# Antibody Fv variants against a bacterial DUF503 domain-containing protein

Target, a DUF503 domain-containing protein: MVVGVLILELYIPDSGSLKGKRKEIKSIKDRLRSNFNVSVSEVDNQELWQRSSIGVAVAGSDVSQVKETIDKIESFVERNWAHLLLETRRELMNLGV

Starting Fv (heavy chain H: and light chain L:, each numbered sequentially): VH: QVQLVQSGAEVKKPGASVKVSCKASGYGSTVYSLNWVRQAPGQGLEWMGWIMLNSNDADYAQKVQGRVTMTADTSTSTAYMDLRSLRSDDTAVYYCARRARGGPHELGLVWGQGTTVTVSS VL: DIVMTQTPLSLSVTPGQPASISCKSSQSLLISEGFSLLYWYLQKPGQPPQLLIYEASNRFSGVPDRFSGSGSGTDFTLKISRVEAEDVGIYYCMQFLQYPLTFGQGTKVEIK

In silico complex, binder last:
Amino acid sequence: MVVGVLILELYIPDSGSLKGKRKEIKSIKDRLRSNFNVSVSEVDNQELWQRSSIGVAVAGSDVSQVKETIDKIESFVERNWAHLLLETRRELMNLGV
Amino acid sequence: QVQLVQSGAEVKKPGASVKVSCKASGYGSTVYSLNWVRQAPGQGLEWMGWIMLNSNDADYAQKVQGRVTMTADTSTSTAYMDLRSLRSDDTAVYYCARRARGGPHELGLVWGQGTTVTVSS
Amino acid sequence: DIVMTQTPLSLSVTPGQPASISCKSSQSLLISEGFSLLYWYLQKPGQPPQLLIYEASNRFSGVPDRFSGSGSGTDFTLKISRVEAEDVGIYYCMQFLQYPLTFGQGTKVEIK
Repeated sequence: MVVGVLILELYIPDSGSLKGKRKEIKSIKDRLRSNFNVSVSEVDNQELWQRSSIGVAVAGSDVSQVKETIDKIESFVERNWAHLLLETRRELMNLGV
Repeated sequence: QVQLVQSGAEVKKPGASVKVSCKASGYGSTVYSLNWVRQAPGQGLEWMGWIMLNSNDADYAQKVQGRVTMTADTSTSTAYMDLRSLRSDDTAVYYCARRARGGPHELGLVWGQGTTVTVSS
Repeated sequence: DIVMTQTPLSLSVTPGQPASISCKSSQSLLISEGFSLLYWYLQKPGQPPQLLIYEASNRFSGVPDRFSGSGSGTDFTLKISRVEAEDVGIYYCMQFLQYPLTFGQGTKVEIK
């Protein structure tokens, strides 16, 4: 079993509306869940202002399958939120089962 | 500062193919995607597609779908655009272009110098 | 696809006089962060496009202050307060809200 983690670093400025920021983050998470078989959560980044980190977890049968899913997720984020995307990071773990 | 350097001019006959290269140098930050844009003589700019450099995943403009393949070789920092079944209306200058950011701001596209492709019988 | 419409398509200007170019998008380019993802480029003869204005109103580094961008949502304007010989070329607006990236038709600016 292979598990992949993708971290999306997004710029979502506080426009003076905490409700607006939370709604946009929720929309991103909901669209990721609806388009991919993934677990999605926010990851706190206390050192960087106006920066939101979204973690995405993917499980699959082999490295190639998980990598392909992560690649498609990155393309989906580029297609929809390129103007917010600061960087991505990924890590794959082969659990040998 | 990132510079995009493209391959030289090409002259082709209808029905042939062309492969244009775009080498990125002076990378100061990660480049996630590269766009291809063409400009026919005396005409405006036409987006052809983009490629995600790490995955080779690409989207193509409907007008060229089925005739174009975009690839990237991260070991050489070089992207390629292969356009097949050339027609005379494919005569254009072909640009590669990447996103640029200034802190959180999207600065739009940074362009290569362009590659002239001439398709004539 | 977002359609970008520029007017005029050609502009002949006496040196030192102002110029104004309009760009209209078929849908709003305004994002929730309060910016419009509209970009102005100048393409000089024989050269690739070069960035003038990003996010509708911000001058790119090194661009003279005689260039200014304004507008929001769907209606945008590029102004040149005093046209100089080096400003000759074709001006394009571009939207970066969504793919496919789309451009205005271009406005050719020349000196009379």

All structures and binding outcomes here are computed, not measured.

## Variant 1: L:Leu37→Met

The L:Leu37→Met edit leaves the predicted interaction essentially undisturbed. Both side chains rest against target His83 from CDR-L1. New hydrogen bonds elsewhere, to target His83 and the Leu85 backbone, bring no clear benefit, so the starting design remains the baseline.

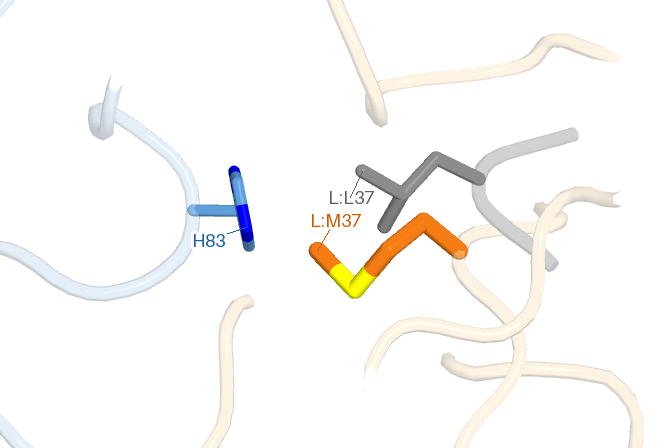
L:Leu37→Met beside target His83, with the old side chain gray, the new one orange and target residues blue. The close-ups each come from a single predicted structure, whose polar contacts are dashed; the text follows the consensus of the predictions, so the two can differ.

## Variant 2: H:Glu106→Gln

The H:Glu106→Gln variant's predicted affinity rises above the baseline. Either CDR-H3 residue only grazes target Ala82 and His83, but H:Asp59 now packs against target Arg79 and H:Arg101 hydrogen-bonds to the target Leu85 backbone. A neutral amide may suit the nearby backbone carbonyls better than a carboxylate. The edit is carried forward.

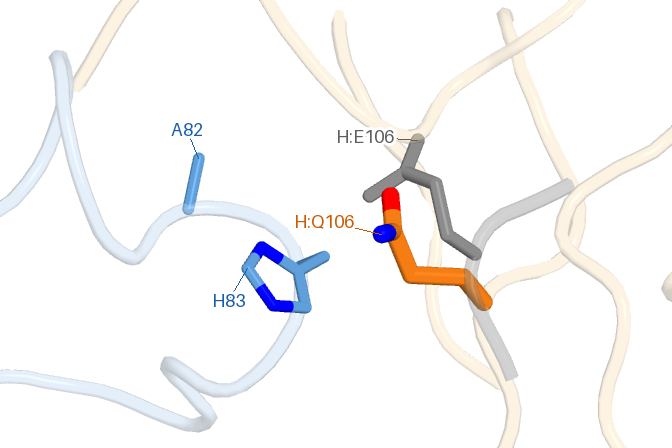
H:Glu106→Gln with target Ala82 and His83.

## Variant 3: H:Arg101→Lys

There is reason to expect that H:Arg101→Lys makes binding neither stronger nor weaker. In CDR-H3, arginine hydrogen-bonds to the target backbone at Ala82, His83 and Leu85 and lies against Leu85 and Leu86. Lysine keeps only the Leu86 contact, suggesting those bonds add little overall. The baseline stands.

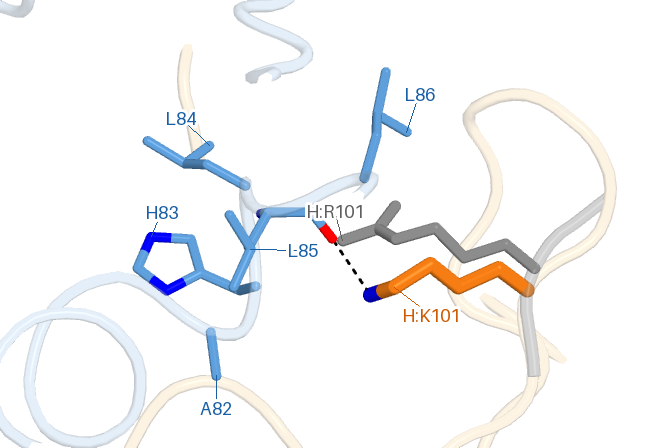
H:Arg101→Lys with target Ala82 through Leu86.

## Variant 4: H:Ser55→Asp

With H:Ser55→Asp in place, predicted binding is far weaker than for the baseline. The CDR-H2 serine sits against target Asp71, so a carboxylate here plausibly meets charge repulsion, although the variant has no reliable pose to confirm this. Serine stays.

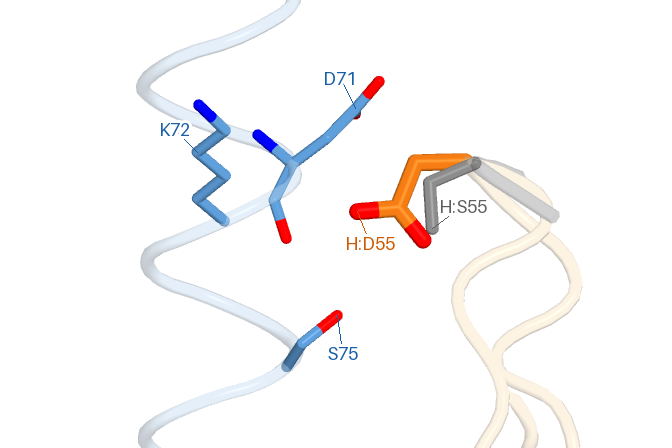
H:Ser55→Asp laid onto the baseline pose, with target Asp71, Lys72 and Ser75.

## Variant 5: H:Trp50→Tyr

If H:Trp50→Tyr is made, the Fv is expected to bind worse. The CDR-H2 tryptophan spans Ser75, Glu78 and Arg79 on a target helix. Tyrosine reaches only Glu78, and H:Asp59 loses its packing against target Arg79. The smaller ring seems to cover too little of the helix, and the edit is dropped.

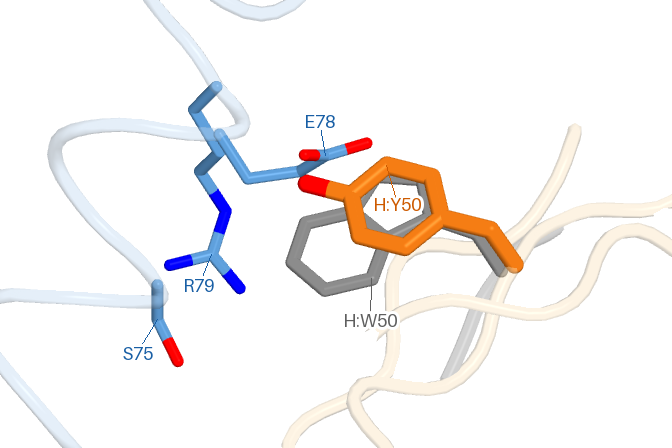
H:Trp50→Tyr with target Ser75, Glu78 and Arg79.

## Variant 6: H:Tyr32→Asn

For the H:Tyr32→Asn variant, the computed affinity improves. The CDR-H1 tyrosine only brushes target Thr88, whereas asparagine hydrogen-bonds to Glu74 on the target helix. A short, neutral donor appears more useful beside this carboxylate than a loosely engaged ring. The edit joins the baseline.

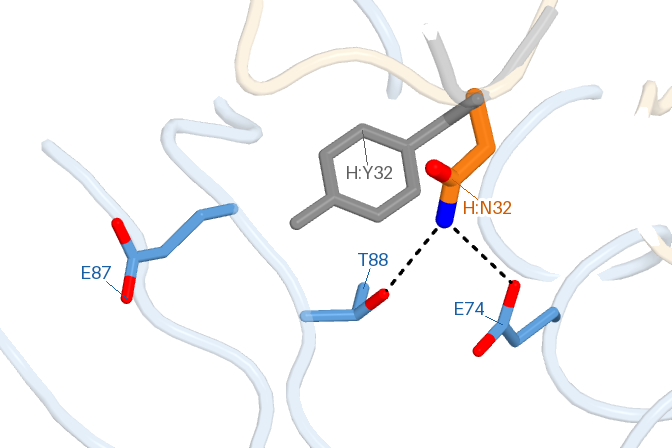
H:Tyr32→Asn with target Glu74, Glu87 and Thr88.

## Variant 7: H:Trp50→Glu

Due to H:Trp50→Glu, the modelled interaction is severely undermined. The variant cannot be placed with confidence. Glutamate probably gives up the ring's coverage of target Ser75, Glu78 and Arg79 and also repels Glu78, which would explain a larger loss than with tyrosine. Tryptophan is retained.

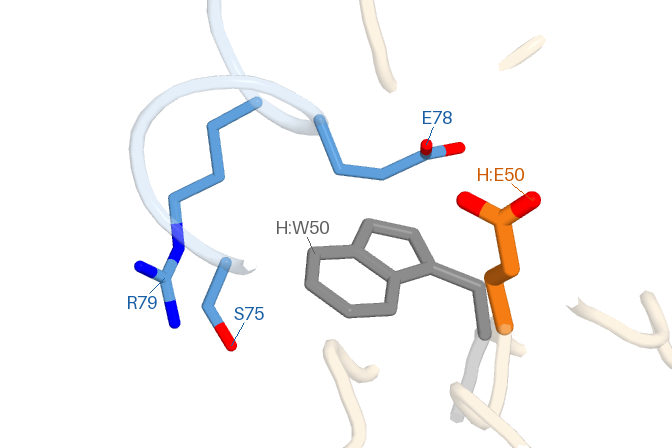
H:Trp50→Glu laid onto the baseline pose, with target Ser75, Glu78 and Arg79.

## Variant 8: H:Asp59→Lys

The H:Asp59→Lys variant's predicted affinity sinks far below the baseline. The CDR-H2 aspartate packs against target Arg79 and forms a salt bridge with it. No dependable pose emerges for lysine, which presumably turns that attraction into repulsion. The edit is discarded.

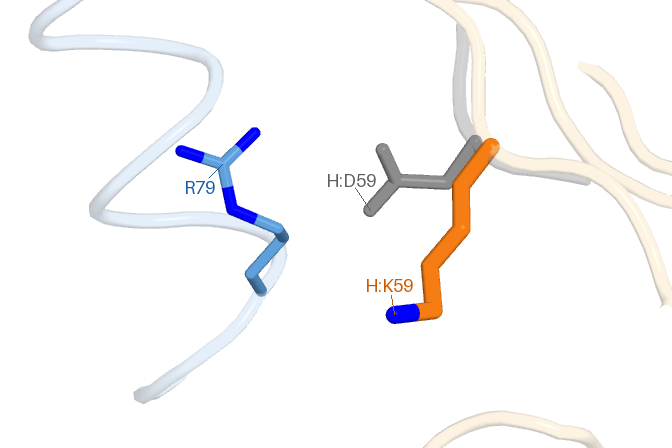
H:Asp59→Lys with target Arg79.

## Variant 9: L:Glu33→Asp

L:Glu33→Asp can be expected to make binding neither stronger nor weaker. Both acidic side chains merely skim Ser15 in a target loop, so length seems to matter little at this CDR-L1 position. The baseline is unchanged.

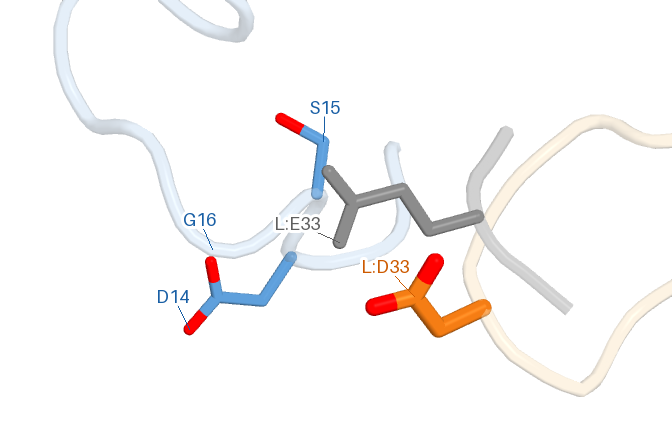
L:Glu33→Asp with target Asp14, Ser15 and Gly16.

## Variant 10: L:Leu37→Met

With L:Leu37→Met in place, now alongside H:Gln106 and H:Asn32, predicted binding is stronger than for the baseline. Methionine meets target His83 as leucine does. Elsewhere, H:Val31 gains packing against target Leu85 and Glu87, while H:Arg101 loses its bond to the target Leu85 backbone and nears the like-charged target Arg51.

These mixed changes do not clearly explain the gain. The same edit is neutral in variant 1, so its value seems to depend on the surrounding sequence. It is carried forward.

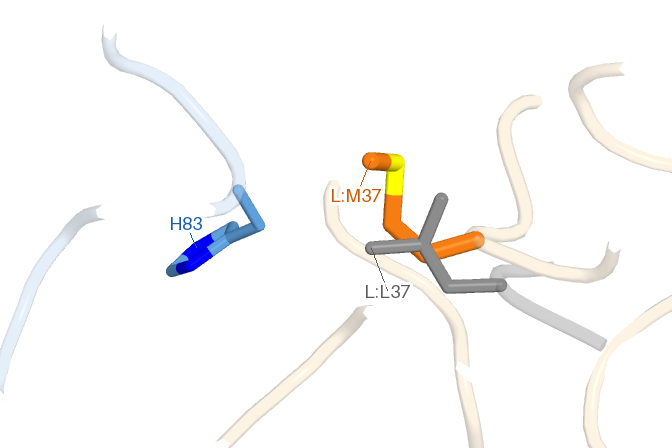
L:Leu37→Met with target His83.

## Variant 11: H:Pro104→Leu

If H:Pro104→Leu is made, the Fv is predicted to bind about equally well. Leucine preserves this CDR-H3 position's contact with Tyr11 on a target strand and also reaches target Arg51. The added contact apparently counts for little, and proline stays.

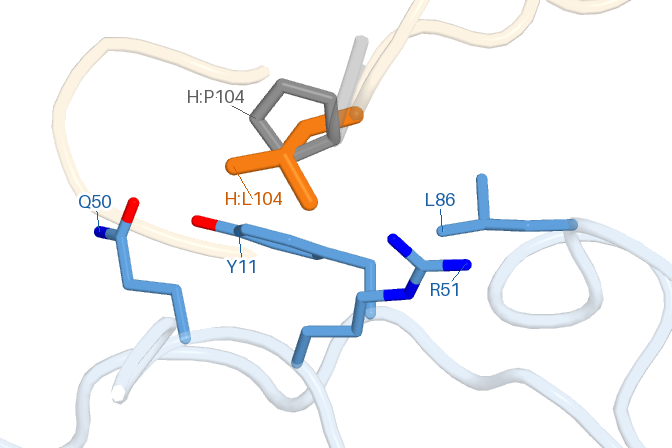
H:Pro104→Leu with target Tyr11, Gln50, Arg51 and Leu86.

## Variant 12: H:Thr30→Ala

For the H:Thr30→Ala variant, the computed affinity holds steady. The CDR-H1 threonine hydrogen-bonds to the target backbone at Leu86 and Thr88 and rests against Glu87. Alanine scarcely reaches Leu86, and L:Ile31 loses contact with target His83. The contacts do not explain why these losses are tolerated. The baseline stands.

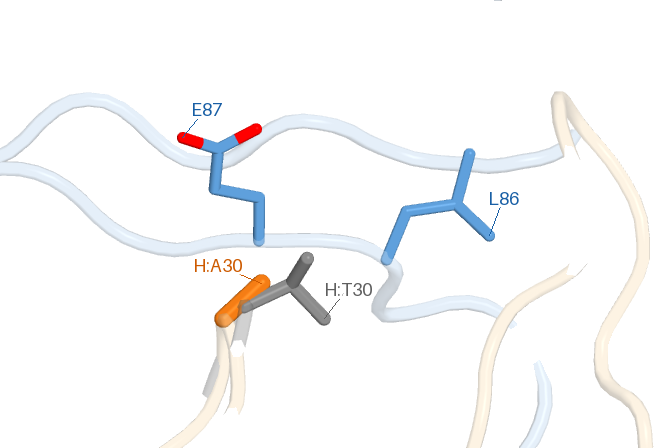
H:Thr30→Ala with target Leu86 and Glu87.

## Variant 13: L:Phe35→Asn

Due to L:Phe35→Asn, the predicted interaction is undermined. The CDR-L1 phenylalanine lies against target Pro13, while asparagine only grazes target Tyr11. H:Gln106 also loses a hydrogen bond to the target Leu85 backbone. New bonds from H:Arg99 to the target backbone apparently cannot make up for this and the lost nonpolar packing. Phenylalanine is kept.

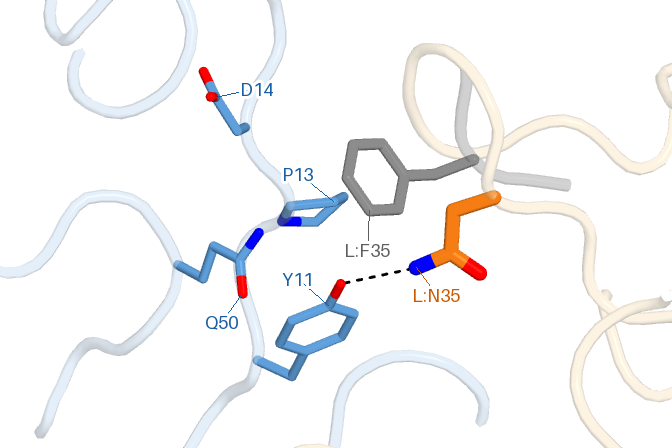
L:Phe35→Asn with target Tyr11, Pro13, Asp14 and Gln50.

## Variant 14: H:Asn32→Asp

The H:Asn32→Asp variant's modelled affinity falls below the baseline. Asparagine hydrogen-bonds to target Glu74, but aspartate holds no stable target contact, and H:Val31 loses its packing against target Leu85 and Glu87. The two side chains are similar in size, so trading a donor for a negative charge beside Glu74 is the likely cause. Asparagine remains.

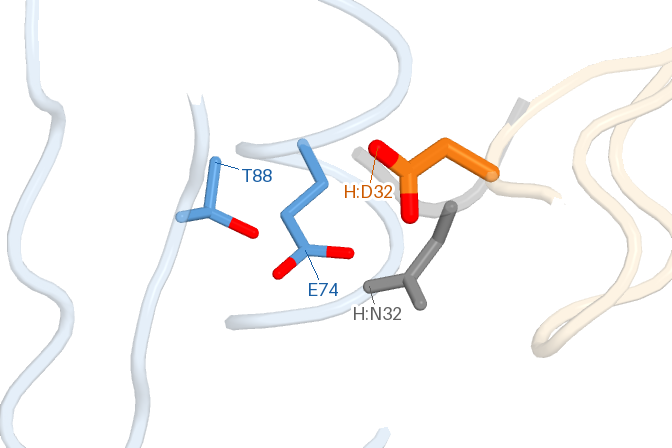
H:Asn32→Asp with target Glu74 and Thr88.

## Variant 15: L:Tyr99→Leu

There is reason to expect that L:Tyr99→Leu makes binding much weaker. The CDR-L3 tyrosine hydrogen-bonds to target Glu78 and packs against it and Ala82. Leucine touches target Arg79 instead, and H:Val31 again loses its contacts. Both ring and hydroxyl may matter, though this edit cannot separate them. It is dropped.

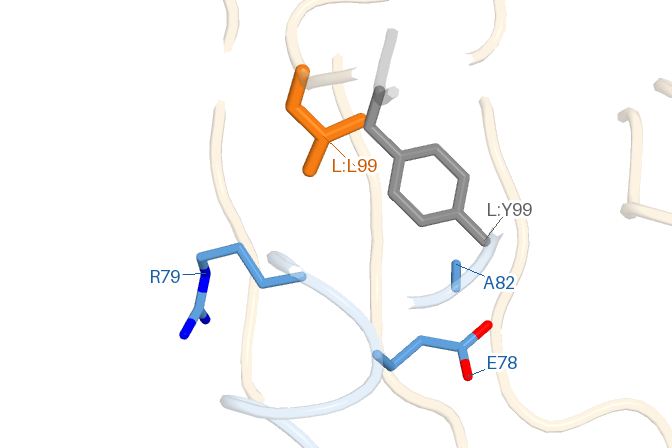
L:Tyr99→Leu with target Glu78, Arg79 and Ala82.

## Variant 16: H:Pro104→Trp

With H:Pro104→Trp in place, predicted binding is about the same as for the baseline. Tryptophan trades contact with target Tyr11 for target Leu86, and H:Arg101 no longer lies close to target Arg51. As with leucine, extra bulk seems tolerated but unrewarded. Proline is retained.

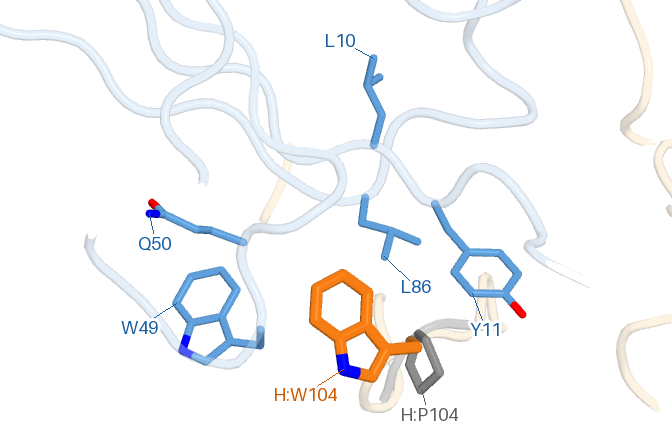
H:Pro104→Trp with target Leu10, Tyr11, Trp49, Gln50 and Leu86.

## Final design

The best design combines H:Glu106→Gln, H:Tyr32→Asn and L:Leu37→Met. It has a confidently modelled interface and is predicted to bind far better than the start.

Final Fv: VH: QVQLVQSGAEVKKPGASVKVSCKASGYGSTVNSLNWVRQAPGQGLEWMGWIMLNSNDADYAQKVQGRVTMTADTSTSTAYMDLRSLRSDDTAVYYCARRARGGPHQLGLVWGQGTTVTVSS VL: DIVMTQTPLSLSVTPGQPASISCKSSQSLLISEGFSMLYWYLQKPGQPPQLLIYEASNRFSGVPDRFSGSGSGTDFTLKISRVEAEDVGIYYCMQFLQYPLTFGQGTKVEIK

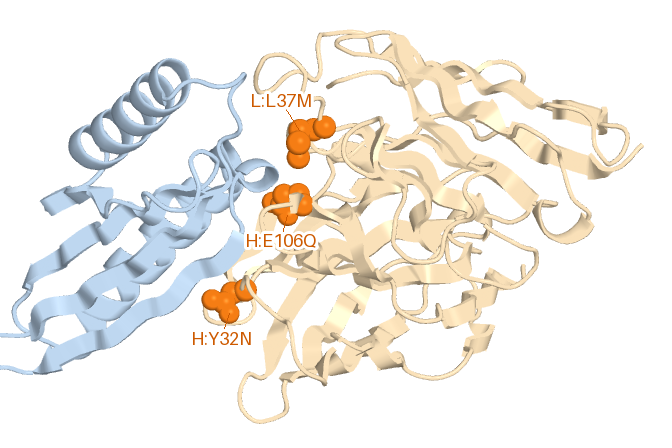
The final complex, with the target pale blue, the binder pale orange and side chains that differ from the start as orange spheres.

## What the predictions favor

The interface centers on the target's helical surface from Asp71 to His83. The predictions favor large aromatics around target Glu78, with H:Trp50 covering the helix and L:Tyr99 adding a hydrogen bond, and an acid at H:Asp59 facing target Arg79.

They prefer neutral amides at H:Asn32, beside target Glu74, and at H:Gln106, which in the final model hydrogen-bonds to the target backbone at Ala82 and Leu85. In CDR-L1 they favor nonpolar packing, with L:Phe35 against target Pro13 and, once both amides are present, L:Met37 against target His83. H:Thr30, H:Arg101, H:Pro104 and L:Glu33 tolerate the replacements tried, without gain.

The predictions argue against acids at heavy-chain positions 32, 50, 55 and 106, a positive charge opposite target Arg79, and smaller side chains in place of H:Trp50, L:Phe35 or L:Tyr99.